# Fitting a helical minibinder to the loops of a phage protein

A surface made mostly of loops and rich in lysine and arginine poses an awkward chemical problem. Its long, charged side chains are mobile, and its exposed backbone groups are already well served by water. A binder has to replace that water with well-placed polar partners while covering what little nonpolar surface there is. The target here, a phage protein from Bacillaceae, presents such a site to an 80-residue helical minibinder.

Target sequence: MKKKTIDQYMTIIEAAYRWGVPVDTLKNKLKPSIISQRELTQKLIDEGLIKFFQAPEKKRKDWIISAAAMDRWFGEKNNV

Starting binder: SLLKRRVLRRADDVLSRIEDIIDDSDSDKIQDQAADHLEKIQSIALKVAATDDDKKIAKLGKRLLANKKAYDKFVAENLN

A model of the two together, with the target as the first chain:
Amino acid sequence: MKKKTIDQYMTIIEAAYRWGVPVDTLKNKLKPSIISQRELTQKLIDEGLIKFFQAPEKKRKDWIISAAAMDRWFGEKNNV
Amino acid sequence: SLLKRRVLRRADDVLSRIEDIIDDSDSDKIQDQAADHLEKIQSIALKVAATDDDKKIAKLGKRLLANKKAYDKFVAENLN
Repeated sequence: MKKKTIDQYMTIIEAAYRWGVPVDTLKNKLKPSIISQRELTQKLIDEGLIKFFQAPEKKRKDWIISAAAMDRWFGEKNNV
Repeated sequence: SLLKRRVLRRADDVLSRIEDIIDDSDSDKIQDQAADHLEKIQSIALKVAATDDDKKIAKLGKRLLANKKAYDKFVAENLN
């Protein structure tokens, strides 16, 4: 983030809190099956701005989101 | 076409709800069953996206509705 590298990366709940957006609004941007947004989601993954972990036997994805991704989606906020 | 955009928007709405179930469920069985519904519906949506033939889109839209109805029944029997 501004002071430490690890502060640039967040769970969904922390990112939503820090940018002041509803959790469900952010979750909607992380749904890779949606036809209208598949390309943007993949582009952000390829740029290293978001990532997920999915255990081999699970269907759930656990996302990590960068501050840069949040700024691209919602604009620069919470400059702490 | 307007029909294509309407059918794809409806598909994305359903896909979004199924992704919520997959992300929020504590049951591997429910996640797997929801993922099966997701795959079928996304397959139809991808076929709609690949064509501009409104007759084909109307037919695929009927298949989408039938699959949405099957998903709604799954939800009613297992999640409500």

Two stretches of the target make up most of the site. One runs from L30 to S36 and includes K31, S33 and the nonpolar pair I34 and I35, with K27 and R38 on helices nearby. The other is the basic run of K58, K59, R60 and K61. The binder faces them with its first two helices.

All structures and outcomes described here are computed predictions, untested by experiment. Each variant is made from the current lead, initially the starting binder, and is compared with it.

## 1. I22N

Binder residue I22, in the first helix, rests against target K59. Changing it to asparagine puts a polar amide in place of a branched hydrocarbon. The predicted effect is strongly negative, and the variant has no reliable modelled pose. Lysine is nonpolar along most of its length, and isoleucine probably covers that stalk in a way that asparagine cannot.

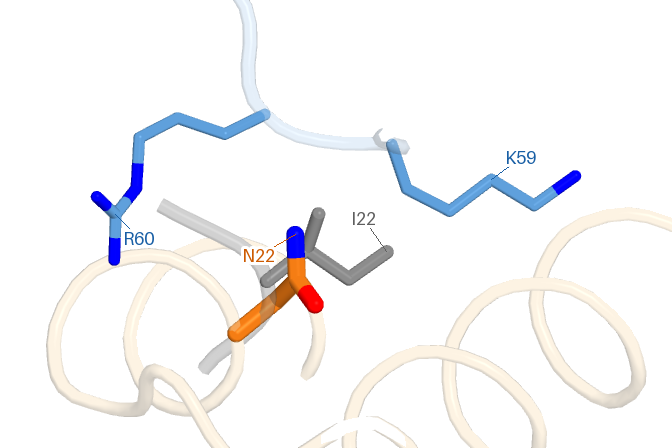
I22N laid onto the earlier design's pose, with the old side chain in gray, the new one in orange, and target K59 and R60 in blue. These views use one predicted model apiece and draw its polar contacts as dashes; a bond that most other predictions lack is treated as absent in the text.

## 2. L38V

In the binder's second helix, L38 lies against target S33. Valine keeps the position nonpolar but is one carbon shorter. This change is predicted to be harmful, and the binder can no longer be placed with confidence. Valine may fall short of the target loop, and its branching next to the backbone also suits a helix less well.

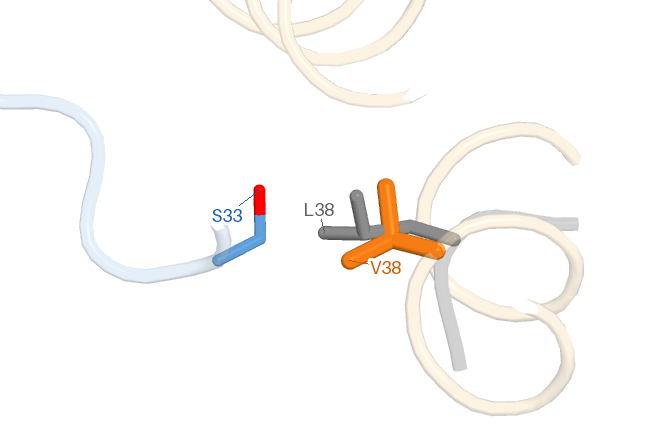
L38V beside target S33.

## 3. L15K

L15, in the binder's first helix, only grazes target S33 and I35. Lysine introduces a positive charge here. The change is predicted to be very harmful, leaving no dependable pose. Such light contacts hardly explain so large a loss. The leucine may help hold the binder's helices together, or the new charge may be poorly accommodated beside the target's nonpolar I35.

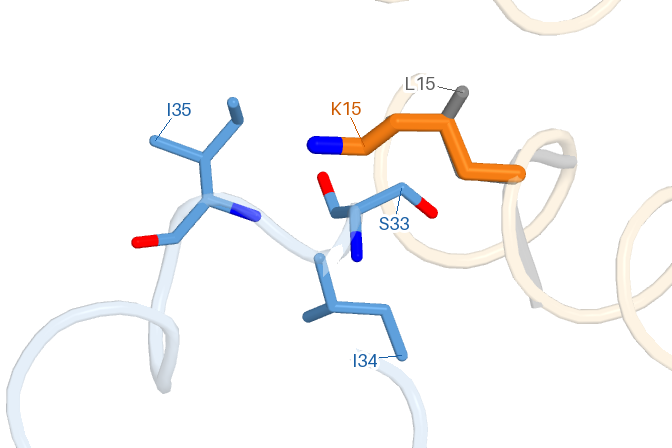
L15K laid onto the earlier design's pose, with target S33, I34 and I35.

## 4. A35S

The methyl group of binder A35, in the second helix, touches target K59. Serine adds a hydroxyl with little extra bulk. The predicted effect is neutral. The serine keeps the contact with K59, which suggests that a small side chain can be mildly polar at this spot. With nothing gained, the starting binder remains the current lead.

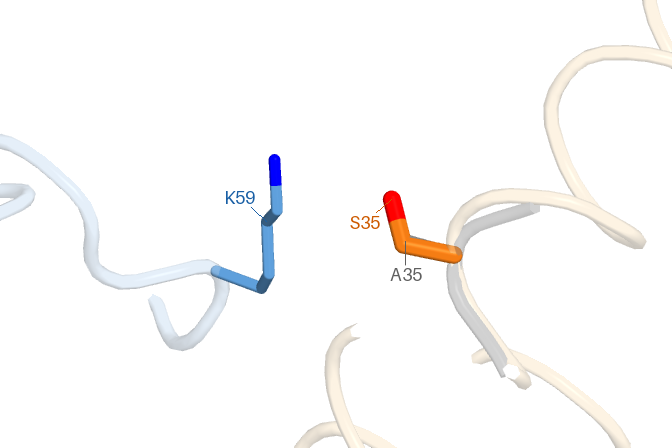
A35S beside target K59.

## 5. L46P

Farther along the second helix, binder L46 sits against target I35 and R38, and this variant replaces it with proline. The predicted effect is sharply negative, with no trustworthy arrangement of the two proteins. Proline lacks the backbone NH needed for helical hydrogen bonding, so it probably distorts the helix as well as removing the leucine's packing. The two costs cannot be separated here.

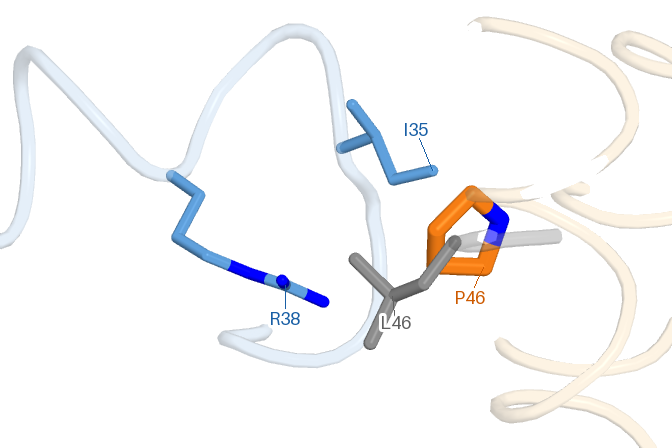
L46P with target I35 and R38.

## 6. Q31Y

Binder Q31, early in the second helix, is another neighbor of target K59. Tyrosine exchanges its flexible amide side chain for a broad aromatic ring. This is predicted to be highly harmful, and the resulting pose is too uncertain to show new contacts. A plausible reading is that the ring crowds the space where binder residues 22, 31 and 35 meet the lysine.

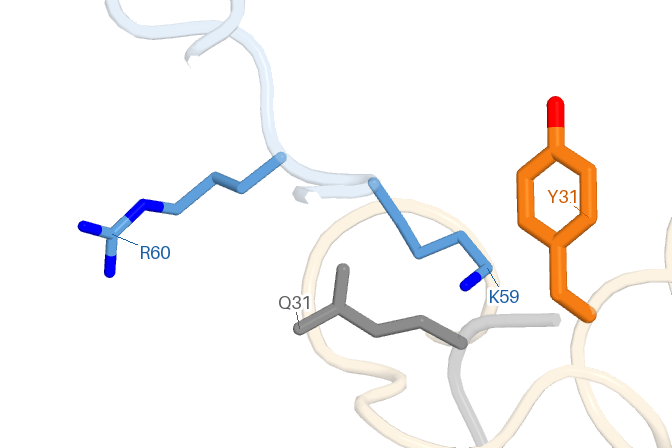
Q31Y with target K59 and R60.

## 7. Q42E

Q42, in the binder's second helix, lies against target S33 and hydrogen-bonds to its backbone. Glutamate has nearly the same shape but carries a negative charge. The change is predicted to be harmless, though it brings no advantage and is not kept. E42 still touches S33, loses the hydrogen bond and forms a salt bridge with target R38. One polar interaction appears to pay for the other.

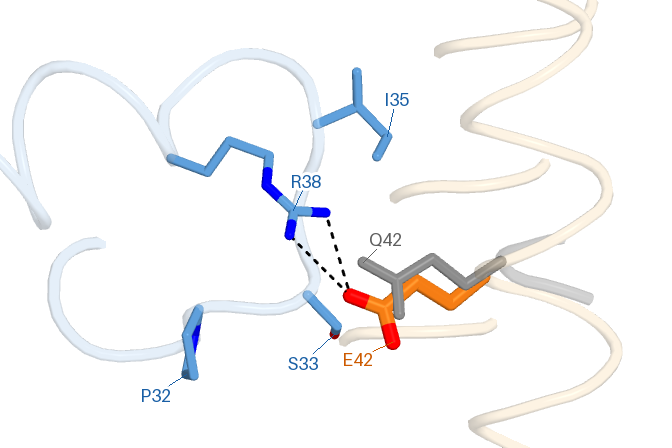
Q42E with target P32, S33, I35 and R38.

## 8. D32N

Binder D32, in the second helix, makes only glancing contact with target K59. Asparagine preserves its size and removes its charge. The predicted effect is positive, and D32N joins the current lead.

N32 merely brushes target E57 and K59, so no firm new contact explains the gain. Removing the carboxylate may relieve repulsion from E57. Even on a largely basic surface, a single acidic neighbor can matter.

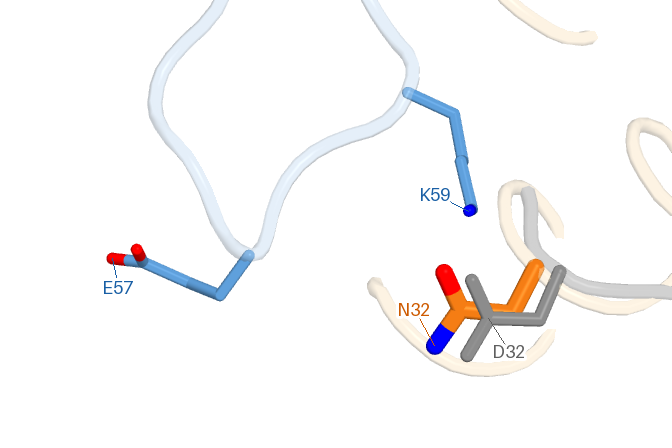
D32N with target E57 and K59.

## 9. L8I

In the binder's first helix, L8 just reaches target I35. Isoleucine has the same atoms, with the branch moved closer to the backbone. This change is predicted to be helpful and is carried forward alongside D32N. I8 now settles against I35, while elsewhere binder D28 loses its packing against target K58. A closer fit between the two isoleucines is the likely source of the benefit.

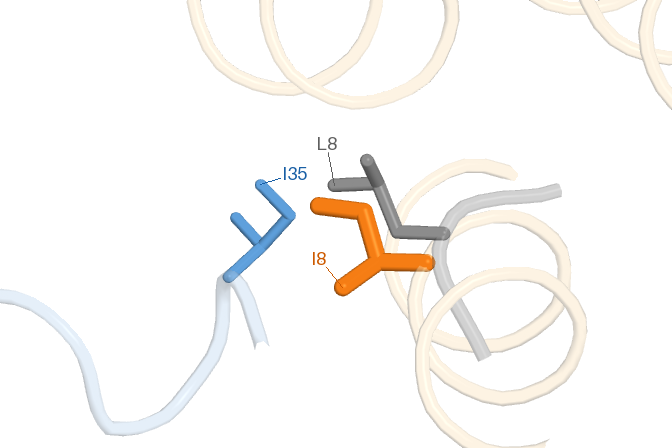
L8I beside target I35.

## 10. S25W

Binder S25 lies in the loop between the first two helices, where its backbone hydrogen-bonds to target R60. Tryptophan greatly enlarges the side chain. The predicted effect is negligible, and the current lead keeps its serine. The hydrogen bond persists, and the backbone of binder I22 gains one to R60. Because position 25 interacts through its main chain, the identity of its side chain may matter little.

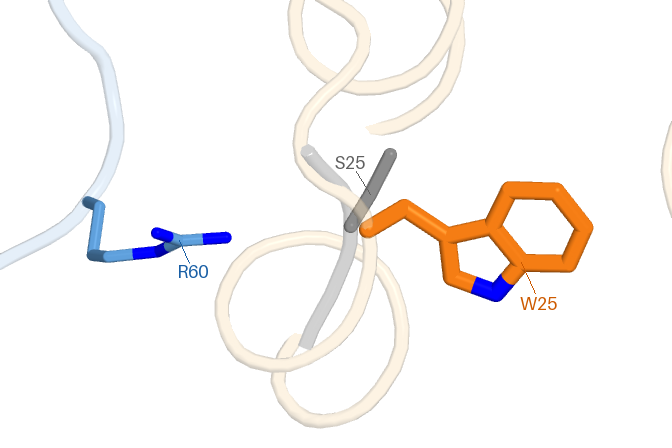
S25W beside target R60.

## 11. Q42F

Binder Q42, which touches target S33 and bonds to its backbone, is now changed to phenylalanine. A strongly negative effect is predicted, and no convincing pose emerges. Losing the hydrogen bond is unlikely to be the whole reason, since glutamate loses it too and is tolerated. More probably the ring is too bulky beside this loop and offers no polar interaction in return.

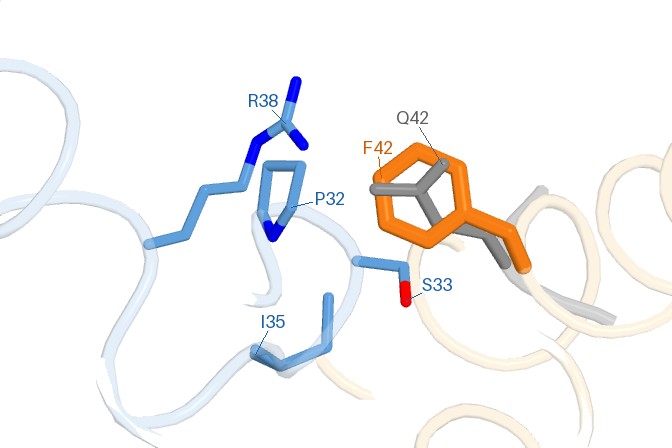
Q42F with target P32, S33, I35 and R38.

## 12. A45G

A45, in the binder's second helix, presents its methyl group to target I35. Glycine removes that group. The change is predicted to be helpful, and the current lead becomes L8I/D32N/A45G.

G45 has only faint contact with I35, but binder L15 now fits against that target residue. Removing the methyl may let I35 sit deeper between the helices, enough to offset glycine's usual cost to helix stability.

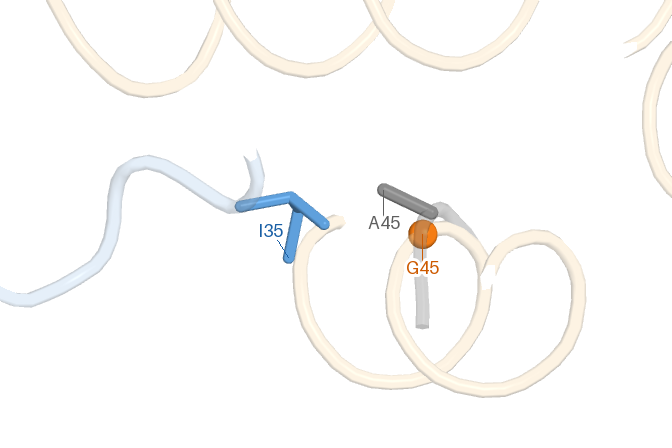
A45G beside target I35.

## 13. D26L

Binder D26, in the connecting loop, skims target R60. Leucine replaces its carboxylate with a larger nonpolar group. The predicted effect is negative. L26 makes no lasting contact with the target, and the backbone of binder D23 loses its hydrogen bond to R60. The cost therefore seems indirect, perhaps because leucine alters how the loop and the adjoining helix end are positioned.

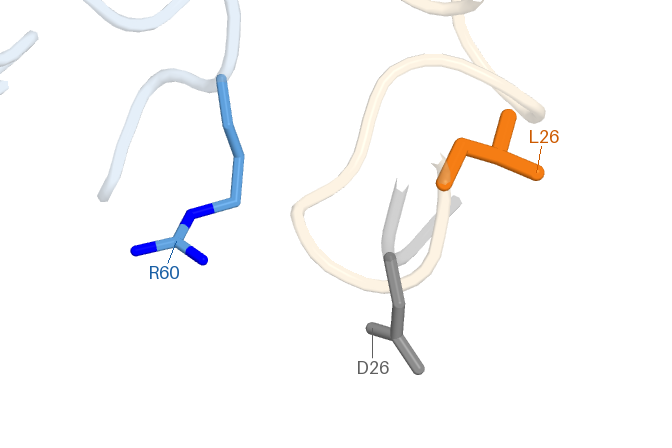
D26L near target R60.

## 14. D23Q

Near the end of the first helix, binder D23 hydrogen-bonds through its backbone to target R60. Glutamine is longer and uncharged. Here the predicted effect is positive, and the change is added to the current lead.

Q23 keeps the original bond, lies along R60 and forms a hydrogen bond to the backbone of target K61. Binder D24 also gains a salt bridge with target K27. Glutamine's extra reach, with an amide that can both donate and accept hydrogen bonds, probably suits this loop better than a short acid.

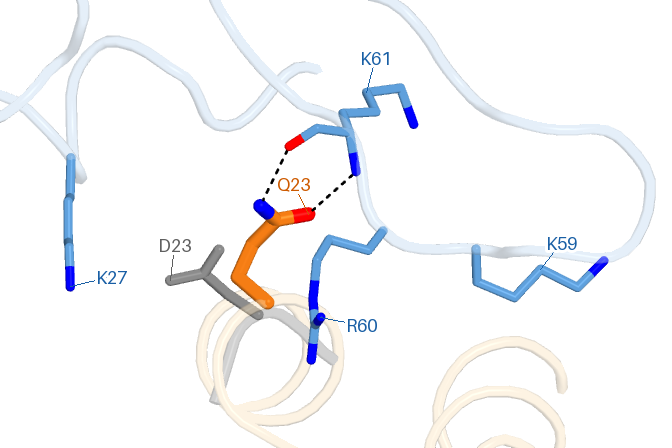
D23Q with target K27, K59, R60 and K61.

## 15. E19R

E19, in the binder's first helix, nestles against target K31 and S33 and hydrogen-bonds to both the backbone and the side chain of S33. Arginine reverses the charge and adds length. This is predicted to be severely harmful.

R19 contacts target P32 instead, and the binder shifts. Binder I8, R9 and D12 pick up contacts with target I34, I35 and S33, respectively, but D12 loses its hydrogen bonds to target S36 and binder L15 no longer packs against I35. The glutamate probably fixes the helix's alignment with the loop, and the new packing does not make up for its loss.

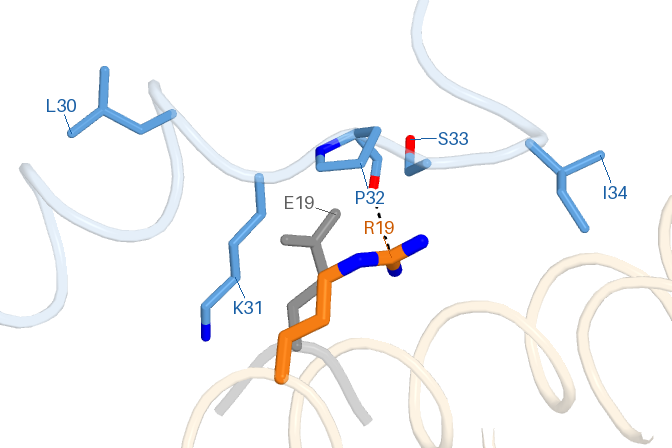
E19R with target L30, K31, P32, S33 and I34.

## 16. D26H

Binder loop residue D26, with its marginal contact to target R60, now becomes histidine. The predicted effect is neutral, so the current lead stands. Like leucine, histidine finds no steady partner on the target, yet this time the backbone bond from binder position 23 to R60 is not lost. The aspartate's charge thus appears dispensable.

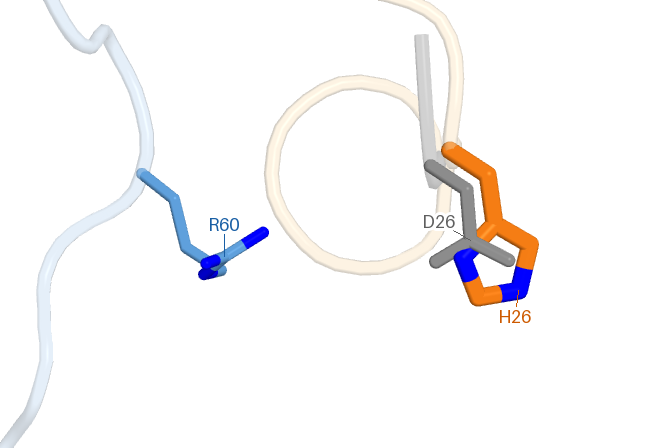
D26H near target R60.

## 17. D26A

Alanine trims the same binder residue, D26, to a methyl group, removing the acid that lies near target R60. The change is predicted to be harmless but is not adopted. A26 also lacks a persistent target contact. Since alanine and histidine are both tolerated, the penalty for D26L may be particular to leucine, although that variant also lacks Q23, which could steady this region.

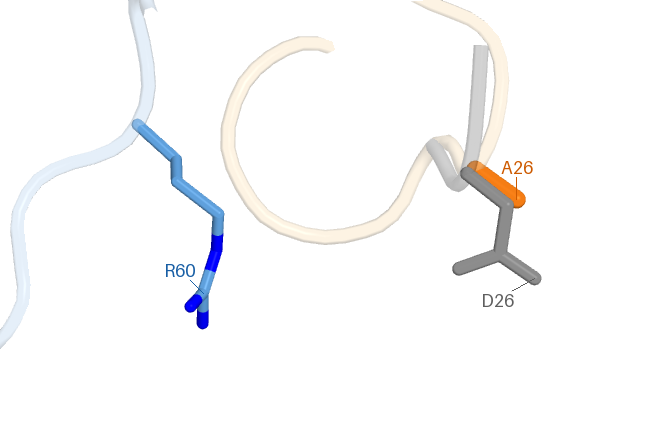
D26A near target R60.

## 18. N32H

Binder N32, in the second helix, lightly touches target K59. Histidine supplies a larger, mostly uncharged ring. Essentially no effect is predicted, and asparagine stays. H32 makes fuller contact with K59, while the salt bridge between binder D24 and target K27 disappears. These differences may cancel, or both may be minor. Either reading fits the idea that position 32 benefits chiefly from shedding its negative charge.

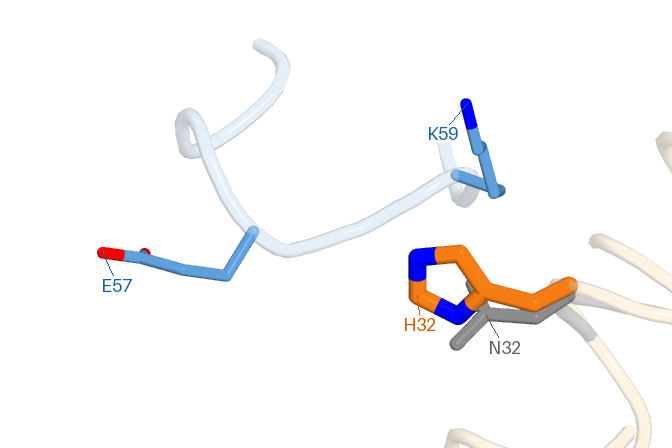
N32H with target E57 and K59.

## The best design and what the target favors

The best design of the series is L8I/D23Q/D32N/A45G. It is predicted to be far better than the starting binder, and its interface is modelled with confidence.

Final binder: SLLKRRVIRRADDVLSRIEDIIQDSDSDKIQNQAADHLEKIQSIGLKVAATDDDKKIAKLGKRLLANKKAYDKFVAENLN

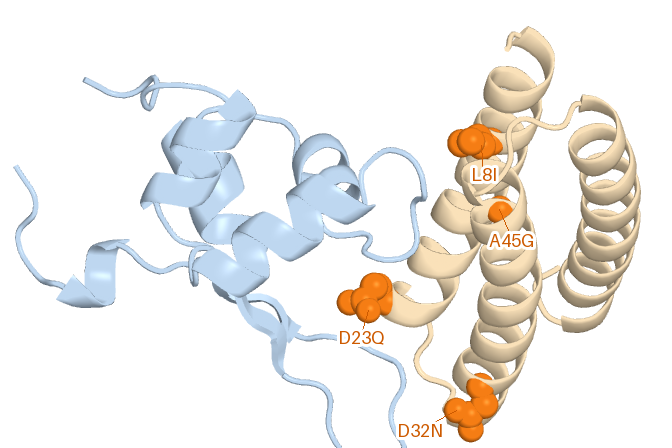
The whole final complex, with the target in pale blue, the binder in pale orange and the side chains that differ from the start as orange spheres.

Along the target loop from K31 to S36, the predictions favor well-placed polar groups. Binder E19 bonds to target S33 and appears to set the alignment. Binder D12 bonds to target I35 and S36, and binder S16 and D20 engage target K31, although these three binder positions are not varied. Beside S33, the binder does better with leucine than valine at position 38, and with glutamine or glutamate than phenylalanine at 42.

Around target I35, the favored surface is nonpolar and closely fitted, with binder I8, L15 and L46 making contact and G45 apparently leaving room. At the basic loop, target K59 is best met by binder I22, a flexible Q31 and a small residue at 35. Neutral amides fare better than aspartate at binder positions 23 and 32, so a basic target does not call for acids everywhere. Binder loop positions 25 and 26 are more forgiving, but none of the changes there brings a gain.

The predictions argue against positive charge at binder positions 15 and 19, a short polar residue at 22, leucine at 26, aromatic rings at 31 and 42, and proline at 46. They favor intact helices that offer hydrogen-bond partners to the target's exposed backbone and fit around its I35 and K59 without crowding them.